Mutating a minibinder against an SseB N-terminal domain protein

The binder covers a broad stretch of its target, a bacterial SseB protein N-terminal domain-containing protein. This surface includes exposed strand edges, hydrophobic patches and the faces of several helices, with charged side chains scattered among them. The binder, 83 residues long, reaches across it with two helices, short strands and connecting loops.

Target sequence: MTELDDALEVLRQDTRNPEKQSRFYDLFLNSEFYIPTYITPENTDEKVEESGENRQGTPLVMEADGNDFLVLFSTLDRLNEWAKSEATYIQVPGHVIAENSTHPLHWVLNLGTEHVKIFVPDEIDWLKEAVALCKEEAGVGQKPSS

Starting binder sequence: QALELIDHEDVPPERITGPQRALARAARASGARPRVAIATAVFPVDPGRRYRVPEEEARRASEVARRSLENDRELHRRIFGRQ

Computed backbone of the complex, before any changes:
Amino acid sequence: MTELDDALEVLRQDTRNPEKQSRFYDLFLNSEFYIPTYITPENTDEKVEESGENRQGTPLVMEADGNDFLVLFSTLDRLNEWAKSEATYIQVPGHVIAENSTHPLHWVLNLGTEHVKIFVPDEIDWLKEAVALCKEEAGVGQKPSS
Amino acid sequence: QALELIDHEDVPPERITGPQRALARAARASGARPRVAIATAVFPVDPGRRYRVPEEEARRASEVARRSLENDRELHRRIFGRQ
């Protein structure tokens, strides 16, 4: 049970509550997630690792019912239990995942657990806008008076 | 642009490793077709920065969040719950 799991469960009991929405989505944006990745032929090393301040990899995407789902896990144990092996992965913050989701894409978080959540494209677009506003707000916080 | 994807089944078999086979099996067991991006994705990380949903934006878009939260268990069951 994680803080993110608790926030999601609280939100599910009162879905219209803006404070509970903010708590869950703020936790998501500021948490790191494990994304299963493939090792490509050019990189036959099973250690597809983060390099400095960049995370690189070839993410697994699942297609079902005509929709593409990026697979996310909040803990490595959840990823490995879903994969039934030690999977290769990258670890990426939620806000980075949102910024880099550029086509009609769903996310499925914590598949195979009681804490699973699917994110829909409209929801993802909303999170992308929130991140953009946060970046603009940081710049605006230095606005000159006059 | 859109992420360019290929089917796992189109990856040459001699290039498929144990971890890739495990991921493909897990995807199929979940009722999905495994796909992979044809190019390495890069995720720039900006450490030390905090993000939040601004209050005005949360209020304006709360219906999108509500609909997703109320519908995702049914969507999960329909798409991933057929094992």
């Amino acid at each position: 049970m994680t803080e993110l799991d608790d926030a999601l469960e609280v939100l599910r009991q009162d879905t219209r509550n803006p404070e509970k929405q903010s708590r869950f989505y703020d936790l998501f944006l500021n948490s790191e997630f494990y994304i299963p990745t493939y090792i490509t032929p050019e990189n036959t090393d099973e250690k597809v690792e983060e390099s400095g301040e960049n995370r690189q990899g070839t993410p697994l995407v699942m297609e079902a019912d005509g929709n593409d789902f990026l697979v996310l896990f909040s803990t490595l144990d959840r990823l490995n239990e879903w994969a039934k092996s030690e999977a290769t992965y990258i670890q990426v913050p939620g806000h980075v995942i949102a910024e880099n989701s550029t086509h009609p894409l769903h996310w499925v978080l914590n598949l195979g657990t009681e804490h699973v959540k699917i994110f829909v494209p409209d929801e993802i677009d909303w999170l992308k806008e929130a991140v953009a506003l946060c970046k603009e707000e940081a710049g605006v916080g230095q606005k000159p008076s006059s | 642009q859109a992420l360019e994807l290929i089917d796992h089944e189109d990856v040459p078999p001699e290039r498929i490793t144990g971890p890739q086979r495990a991921l493909a099996r897990a995807a199929r067991a979940s009722g999905a077709r495994p796909r992979v991006a044809i190019a390495t994705a890069v995720f720039p990380v900006d450490p030390g920065r905090r993000y939040r949903v601004p209050e005005e934006e949360a209020r304006r878009a709360s219906e999108v969040a509500r609909r997703s939260l109320e519908n995702d268990r049914e969507l999960h069951r329909r798409i991933f719950g057929r094992q």

Every structure and outcome here comes from prediction, and none has been measured. Each mutant is made from the best design so far, called the working design, and compared with it. Mutated positions always belong to the binder.

The first mutant changes A to H at position 32, R to E at position 52 and F to Y at position 80. It underperforms the starting design in silico. H32 gains target contacts and E52 settles against target D26. However, F80 lay among target M62, F69, V108, L111 and I118, and Y80 keeps only L111. A hydroxyl may be unwelcome in that hydrophobic pocket, though the other mutations could share the blame.

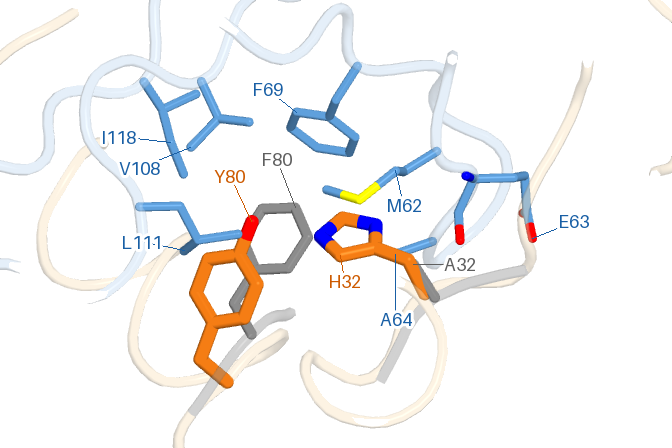
F to Y at position 80 and A to H at position 32 near target M62, F69 and L111, with old side chains gray, new ones orange and target residues blue. In every panel, a dashed line is a polar contact in that particular model; the text follows the consensus of the predictions, so the two can differ.

Next come A to V at position 41, E to L at position 57 and I to A at position 79. The predicted effect is positive, and this becomes the working design. E57, on the binder's second helix, sat near the like charge of target E129. Leucine removes that charge and lies against target W126, E129, A130 and L133. V41 preserves the existing strand contacts, while A79 keeps target F69 and loses D65. Relief of repulsion is plausible, but is not tested alone.

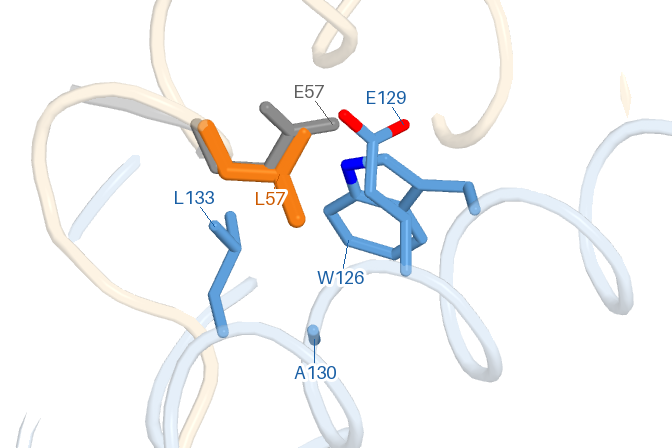
E to L at position 57, beside target W126, E129, A130 and L133.

Changing L to M at position 5, V to K at position 36 and A to V at position 65 is computed to be unfavorable. M5 adds target L105 and V65 adds target Q21. Yet K36 gives up valine's contact with target Y38, and binder H8 loses that ring too. Loosening around Y38 may outweigh the gains.

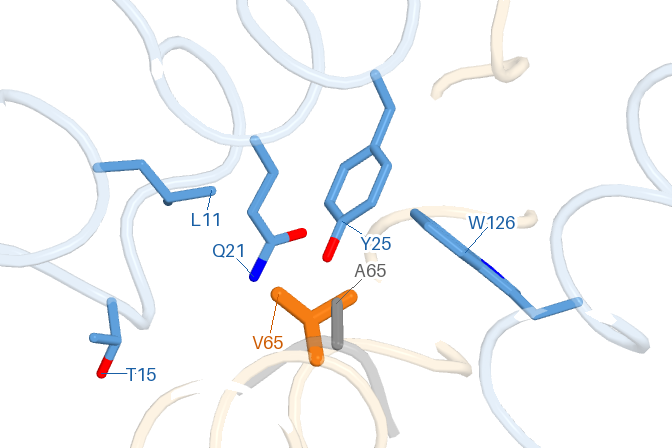
A to V at position 65, with target Q21, Y25 and W126.

A mutant with A to E at position 39 and A to I at position 65 is predicted to be harmless but no better, so it is not kept. Loop position 39 only grazes the target with either residue. I65 retains target Y25 and W126 and reaches Q21, which suggests that this site has room for more bulk without rewarding it.

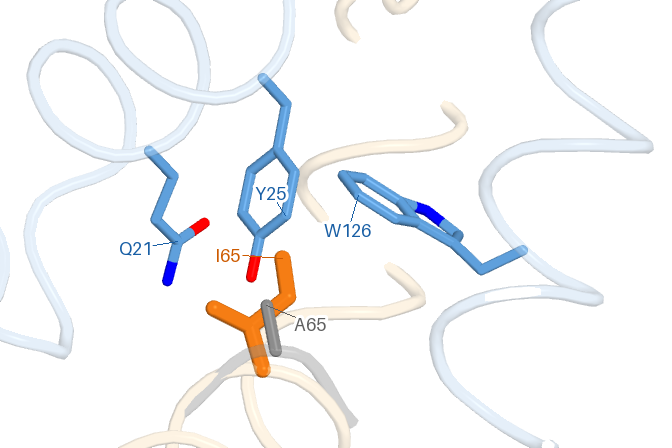
A to I at position 65, with target Q21, Y25 and W126.

With H to Y at position 8 and V to A at position 41, the predicted effect is neutral, and the working design stands. Y8 loses histidine's hydrogen bond to target Y38. A41 still pairs with target G57 and touches P59. That pairing runs between backbones, which probably explains why alanine can stand in for valine.

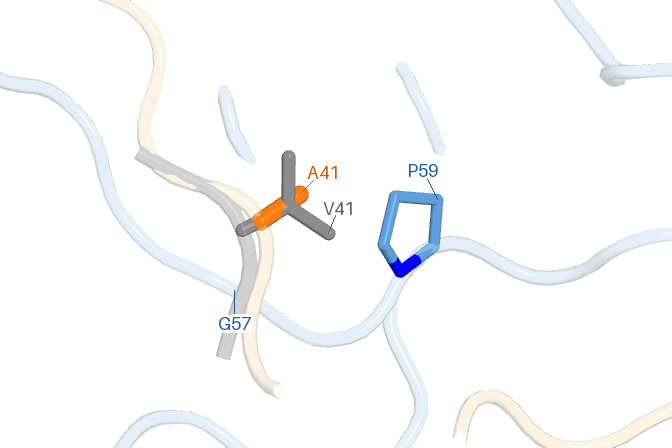
V to A at position 41, next to target G57 and P59.

The combination of R to W at position 35, L to H at position 57 and A to M at position 79 is predicted to destabilize the complex. W35 keeps the backbone bond to target V61 but cannot replace arginine's salt bridge to target D68. H57 adds hydrogen bonding to target W126, and M79 adds target A64 and D65. With gains beside the loss, the contacts single out no cause.

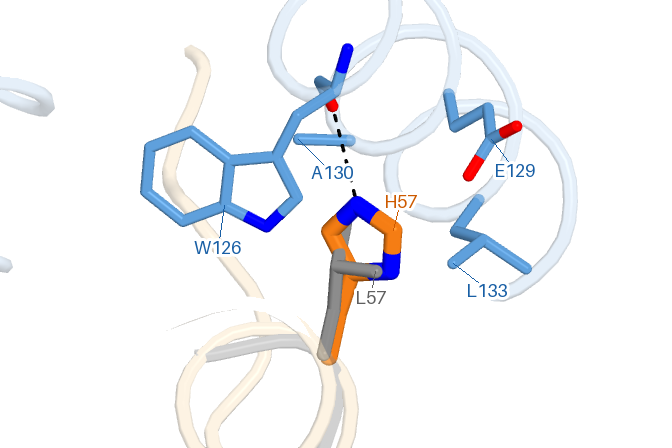
L to H at position 57, among target W126, E129, A130 and L133.

Another mutant carries A to L at position 24, A to T at position 27 and V to E at position 42. Its predicted effect is negative. On the binder's first helix, L24 meets target Y38 and T27 stays against target M62. E42 loses valine's contact with target N54, while binder T40 slips from target G57 and binder H8 from target Y38. Glutamate favors strands less than valine does, so it may unsettle the binder's third strand.

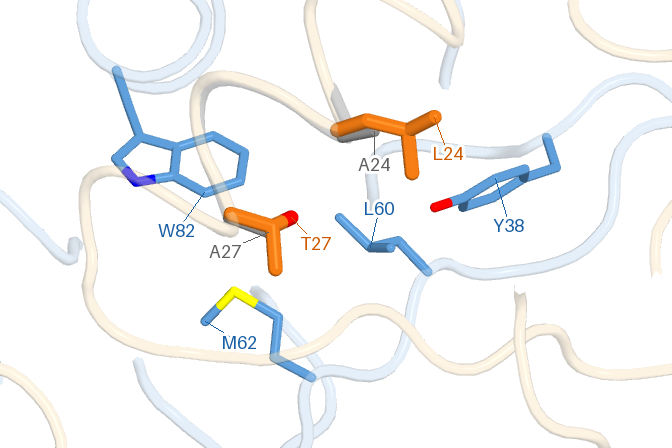
A to T at position 27 and A to L at position 24, with target Y38, M62 and W82.

Mutating L to V at position 23, V to N at position 41 and V to N at position 45 is predicted to be harmful. V23 still touches target P36, but neither asparagine holds a lasting contact. Backbone bonds to target G57 and E53 disappear, along with packing against target P59, R55 and P93. Asparagine is polar and a poor strand former, and this segment seems to peel away.

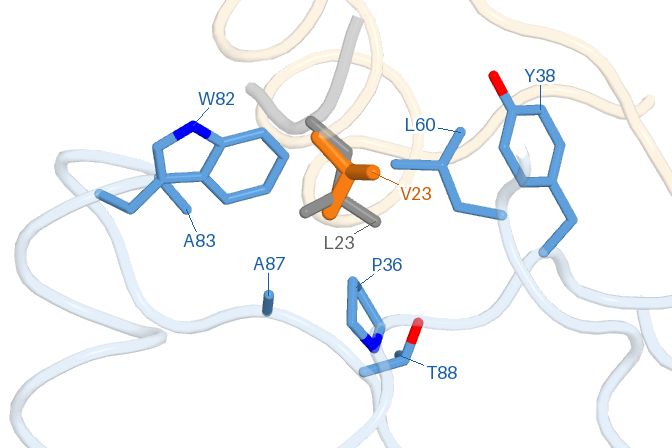
L to V at position 23, near target P36, Y38, W82 and A87.

The next mutant has Q to S at position 20 and L to I at position 69. It outperforms the working design in silico and replaces it. The short S20 stays against target Y38 and adds a hydrogen bond to the backbone of target I39, a residue that binder T17 now touches too. I69 keeps target L11, T15 and K117 and adds R12. Either helix could be better seated as a result.

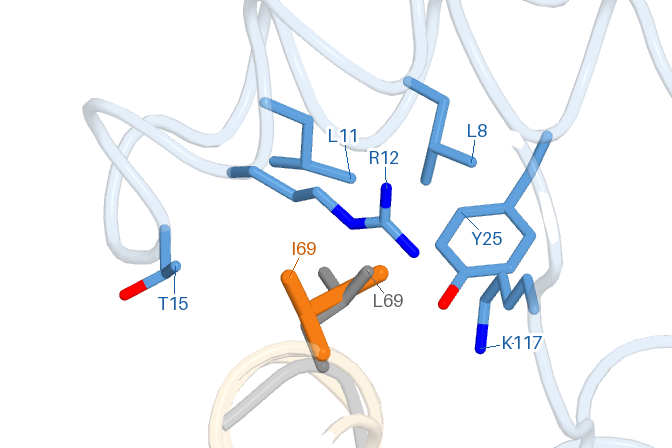
L to I at position 69, with target L11, R12, T15 and K117.

Together, R to L at position 35, L to V at position 57 and A to G at position 61 are computed to be neutral, and are not carried forward. L35 loses the salt bridge to target D68 but retains backbone pairing with target V61. V57 no longer reaches target L133, and G61 scarcely meets target W126. The lost contacts appear dispensable here, or are offset by new hydrogen bonds to target Y38 and Q21.

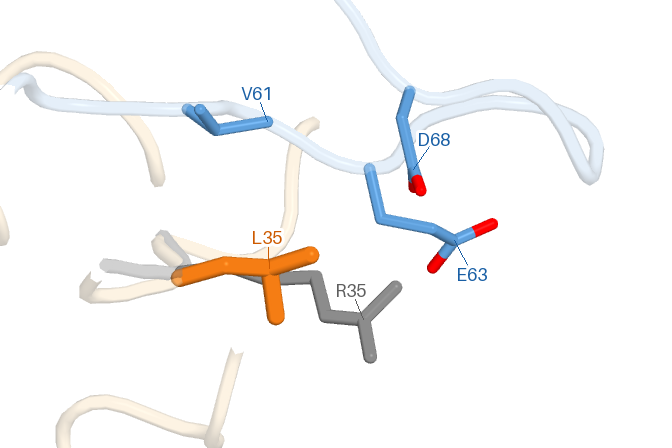
R to L at position 35, beside target V61, E63 and D68.

Changing V to A at position 36, Y to R at position 51 and F to V at position 80 has a large negative predicted effect. A36 still touches target Y38. R51 keeps target H95 and C134 but loses L29, V131 and K135, and V80 drops out of the pocket that phenylalanine filled. Stripping aromatic rings from two largely hydrophobic sites is the likely cost, though their shares cannot be separated.

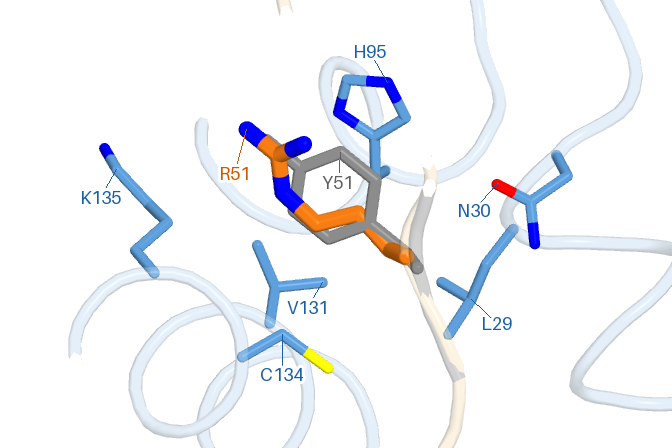
Y to R at position 51, among target L29, H95, V131, C134 and K135.

A mutant with A to Q at position 39 and D to N at position 72 matches the working design in silico, which stays in place. Q39 remains at the fringe of the interface. N72 gives up the salt bridge to target R12, but stays against target K117 and hydrogen bonds to the backbone of V116 as well as I118. A small polar group seems sufficient here, even uncharged.

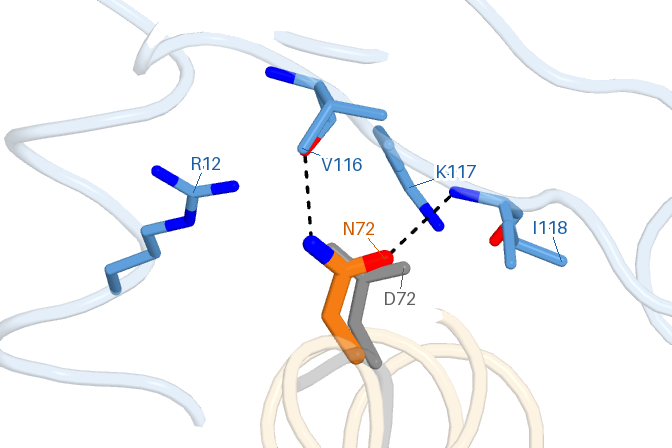
D to N at position 72, with target R12, V116, K117 and I118.

The set of A to R at position 37, D to Y at position 72 and L to F at position 75 is predicted to destabilize the complex severely. R37, like alanine, hardly engages the target. Y72 leans on target R12 but loses the salt bridge, the contact with target K117 and the bond to the I118 backbone. F75 shifts from target I118 to V120. The bulky rings probably keep the helix from fitting closely against this target strand.

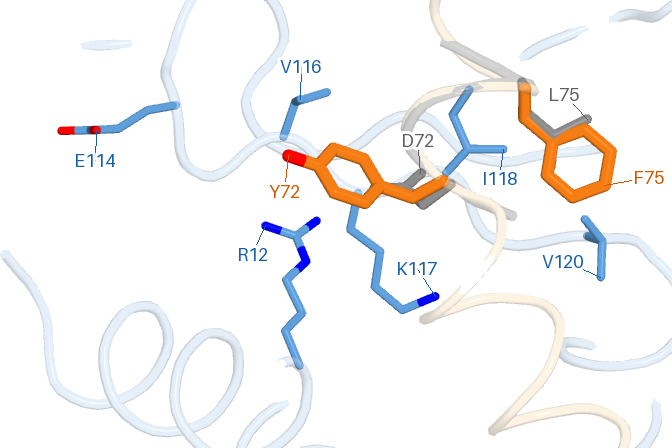
D to Y at position 72 and L to F at position 75, near target R12, K117, I118 and V120.

For H to F at position 8, V to L at position 41 and L to E at position 57, the computed result is about even, and none is kept. F8 rests on target Y38 without a hydrogen bond, and L41 preserves the strand pairing. E57 loses much of leucine's packing, keeping target L133. That glutamate can return at no clear net cost cautions against crediting the earlier gain to L57 alone.

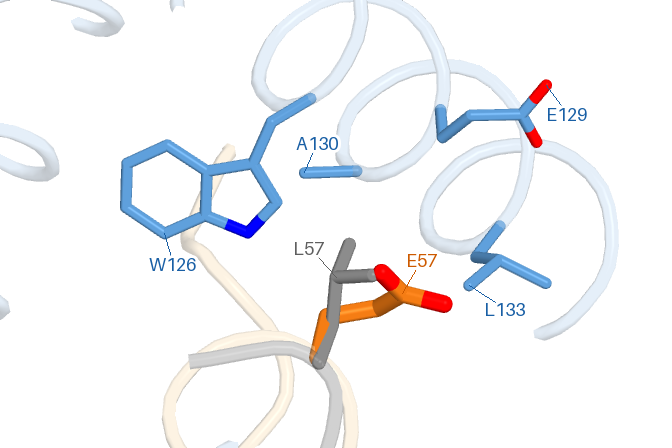
L to E at position 57, beside target W126, E129, A130 and L133.

Combining H to F at position 8, A to K at position 61 and H to V at position 76 is predicted to stabilize the complex, and all three enter the working design. F8 again lies against target Y38. K61 keeps alanine's contact with target W126 and extends to form a salt bridge with E129. V76 touches target I118 as well as V116. Complementary charge and added hydrophobic contact may both contribute.

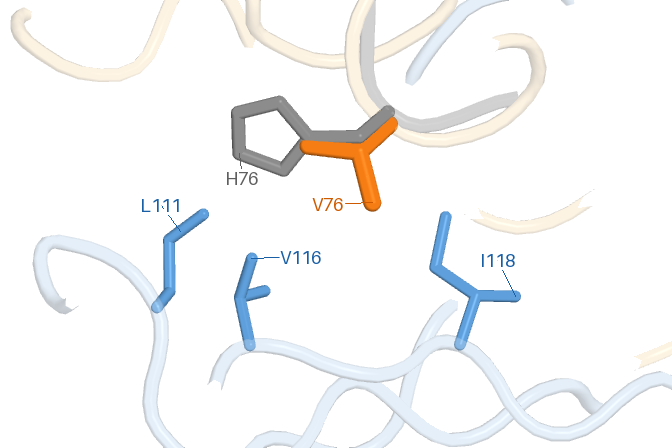
H to V at position 76, with target L111, V116 and I118.

The mutations I to L at position 38, A to E at position 39 and D to E at position 46 are predicted to be harmless, with no gain to carry forward. None of these loop positions had a stable hold on the target, and afterward E46 merely brushes target K135. They probably have little binding to gain or lose.

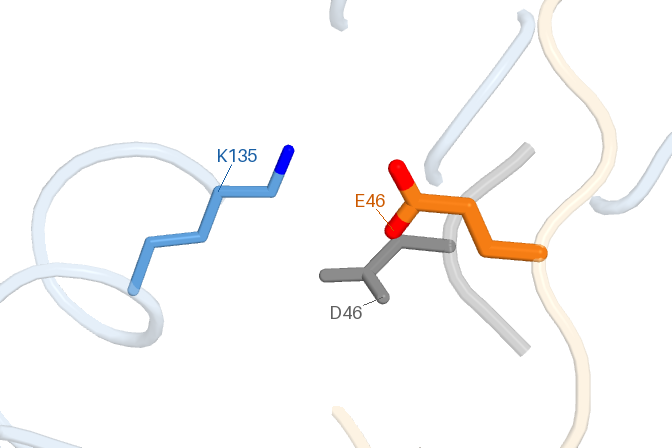
D to E at position 46, near target K135.

With K to R at position 61 and F to Y at position 80, the mutant underperforms in silico. R61 keeps the salt bridge to target E129, and Y80 keeps all of phenylalanine's neighbors, so the contacts do not explain the result. Both mutants carrying Y80 fare worse, however, which fits a penalty for bringing a hydroxyl into a nonpolar pocket.

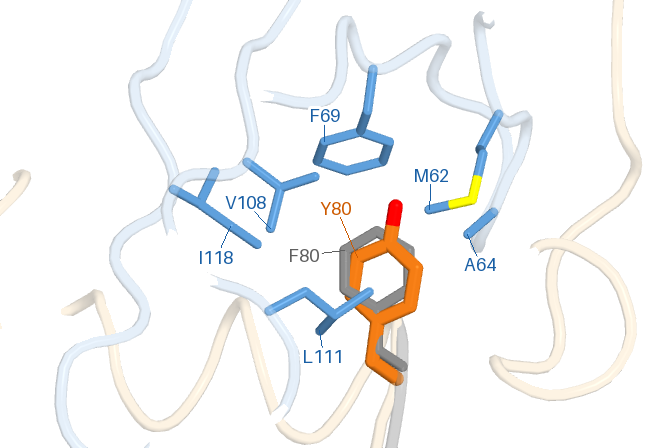
F to Y at position 80, among target M62, A64, F69, V108, L111 and I118.

Changing P to K at position 44 and I to L at position 69 is computed to be neutral, leaving the working design as it is. Position 44 only skims the target either way. L69 keeps target L11 and K117 but loses R12 and T15. Tolerance of this reversal hints that S20 mattered more in the earlier pair, though K44 clouds the comparison.

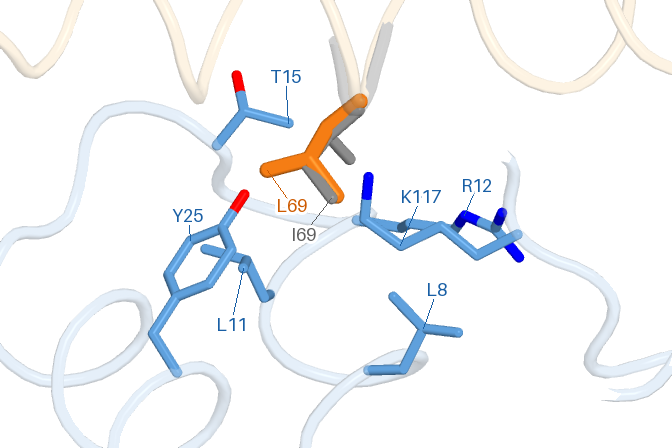
I to L at position 69, with target L11, R12, T15 and K117.

The best design overall carries F8, S20, V41, L57, K61, I69, V76 and A79. It far outperforms the starting design in silico, and its interface is predicted with confidence.

Final binder sequence: QALELIDFEDVPPERITGPSRALARAARASGARPRVAIATVVFPVDPGRRYRVPEELARRKSEVARRSIENDRELVRRAFGRQ

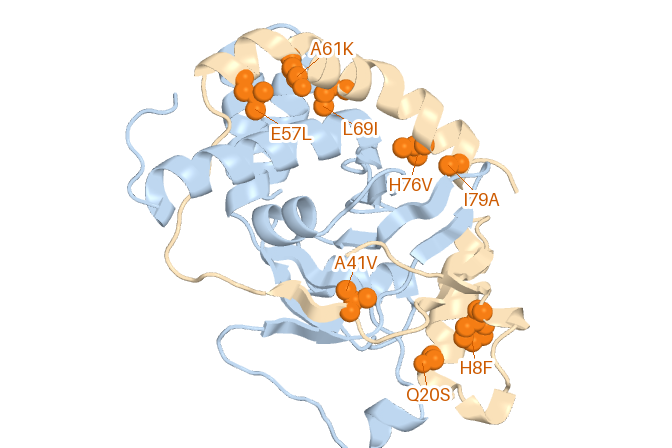
The whole final complex, with the target pale blue, the binder pale orange and side chains that differ from the start as orange spheres.

The predictions favor a binder that combines aromatic anchors with backbone pairing. Binder F80 fills the pocket around target M62, F69 and V108, and binder Y51 lies among target L29, H95 and V131. Binder F43, never mutated, covers target I90, V92 and V96. Binder positions 33, 35, 41, 43 and 45 pair with the target backbone, with alanine, valine or leucine accepted at 41 and valine favored at 42 and 45.

On the binder's helices, the favored combination has a small hydrogen-bonding residue at 20, aliphatic side chains at 69, 75 and 76, a compact polar residue at 72, and leucine at 57 with lysine at 61 near target W126 and E129. Position 57 tolerates some variety, as do loop positions 38, 39 and 46. Because the mutations come in groups, these preferences remain inferences. The predictions argue against tyrosine or valine at 80, arginine at 51, bulky rings at 72 and 75, and asparagine or glutamate in place of the valines from 41 to 45.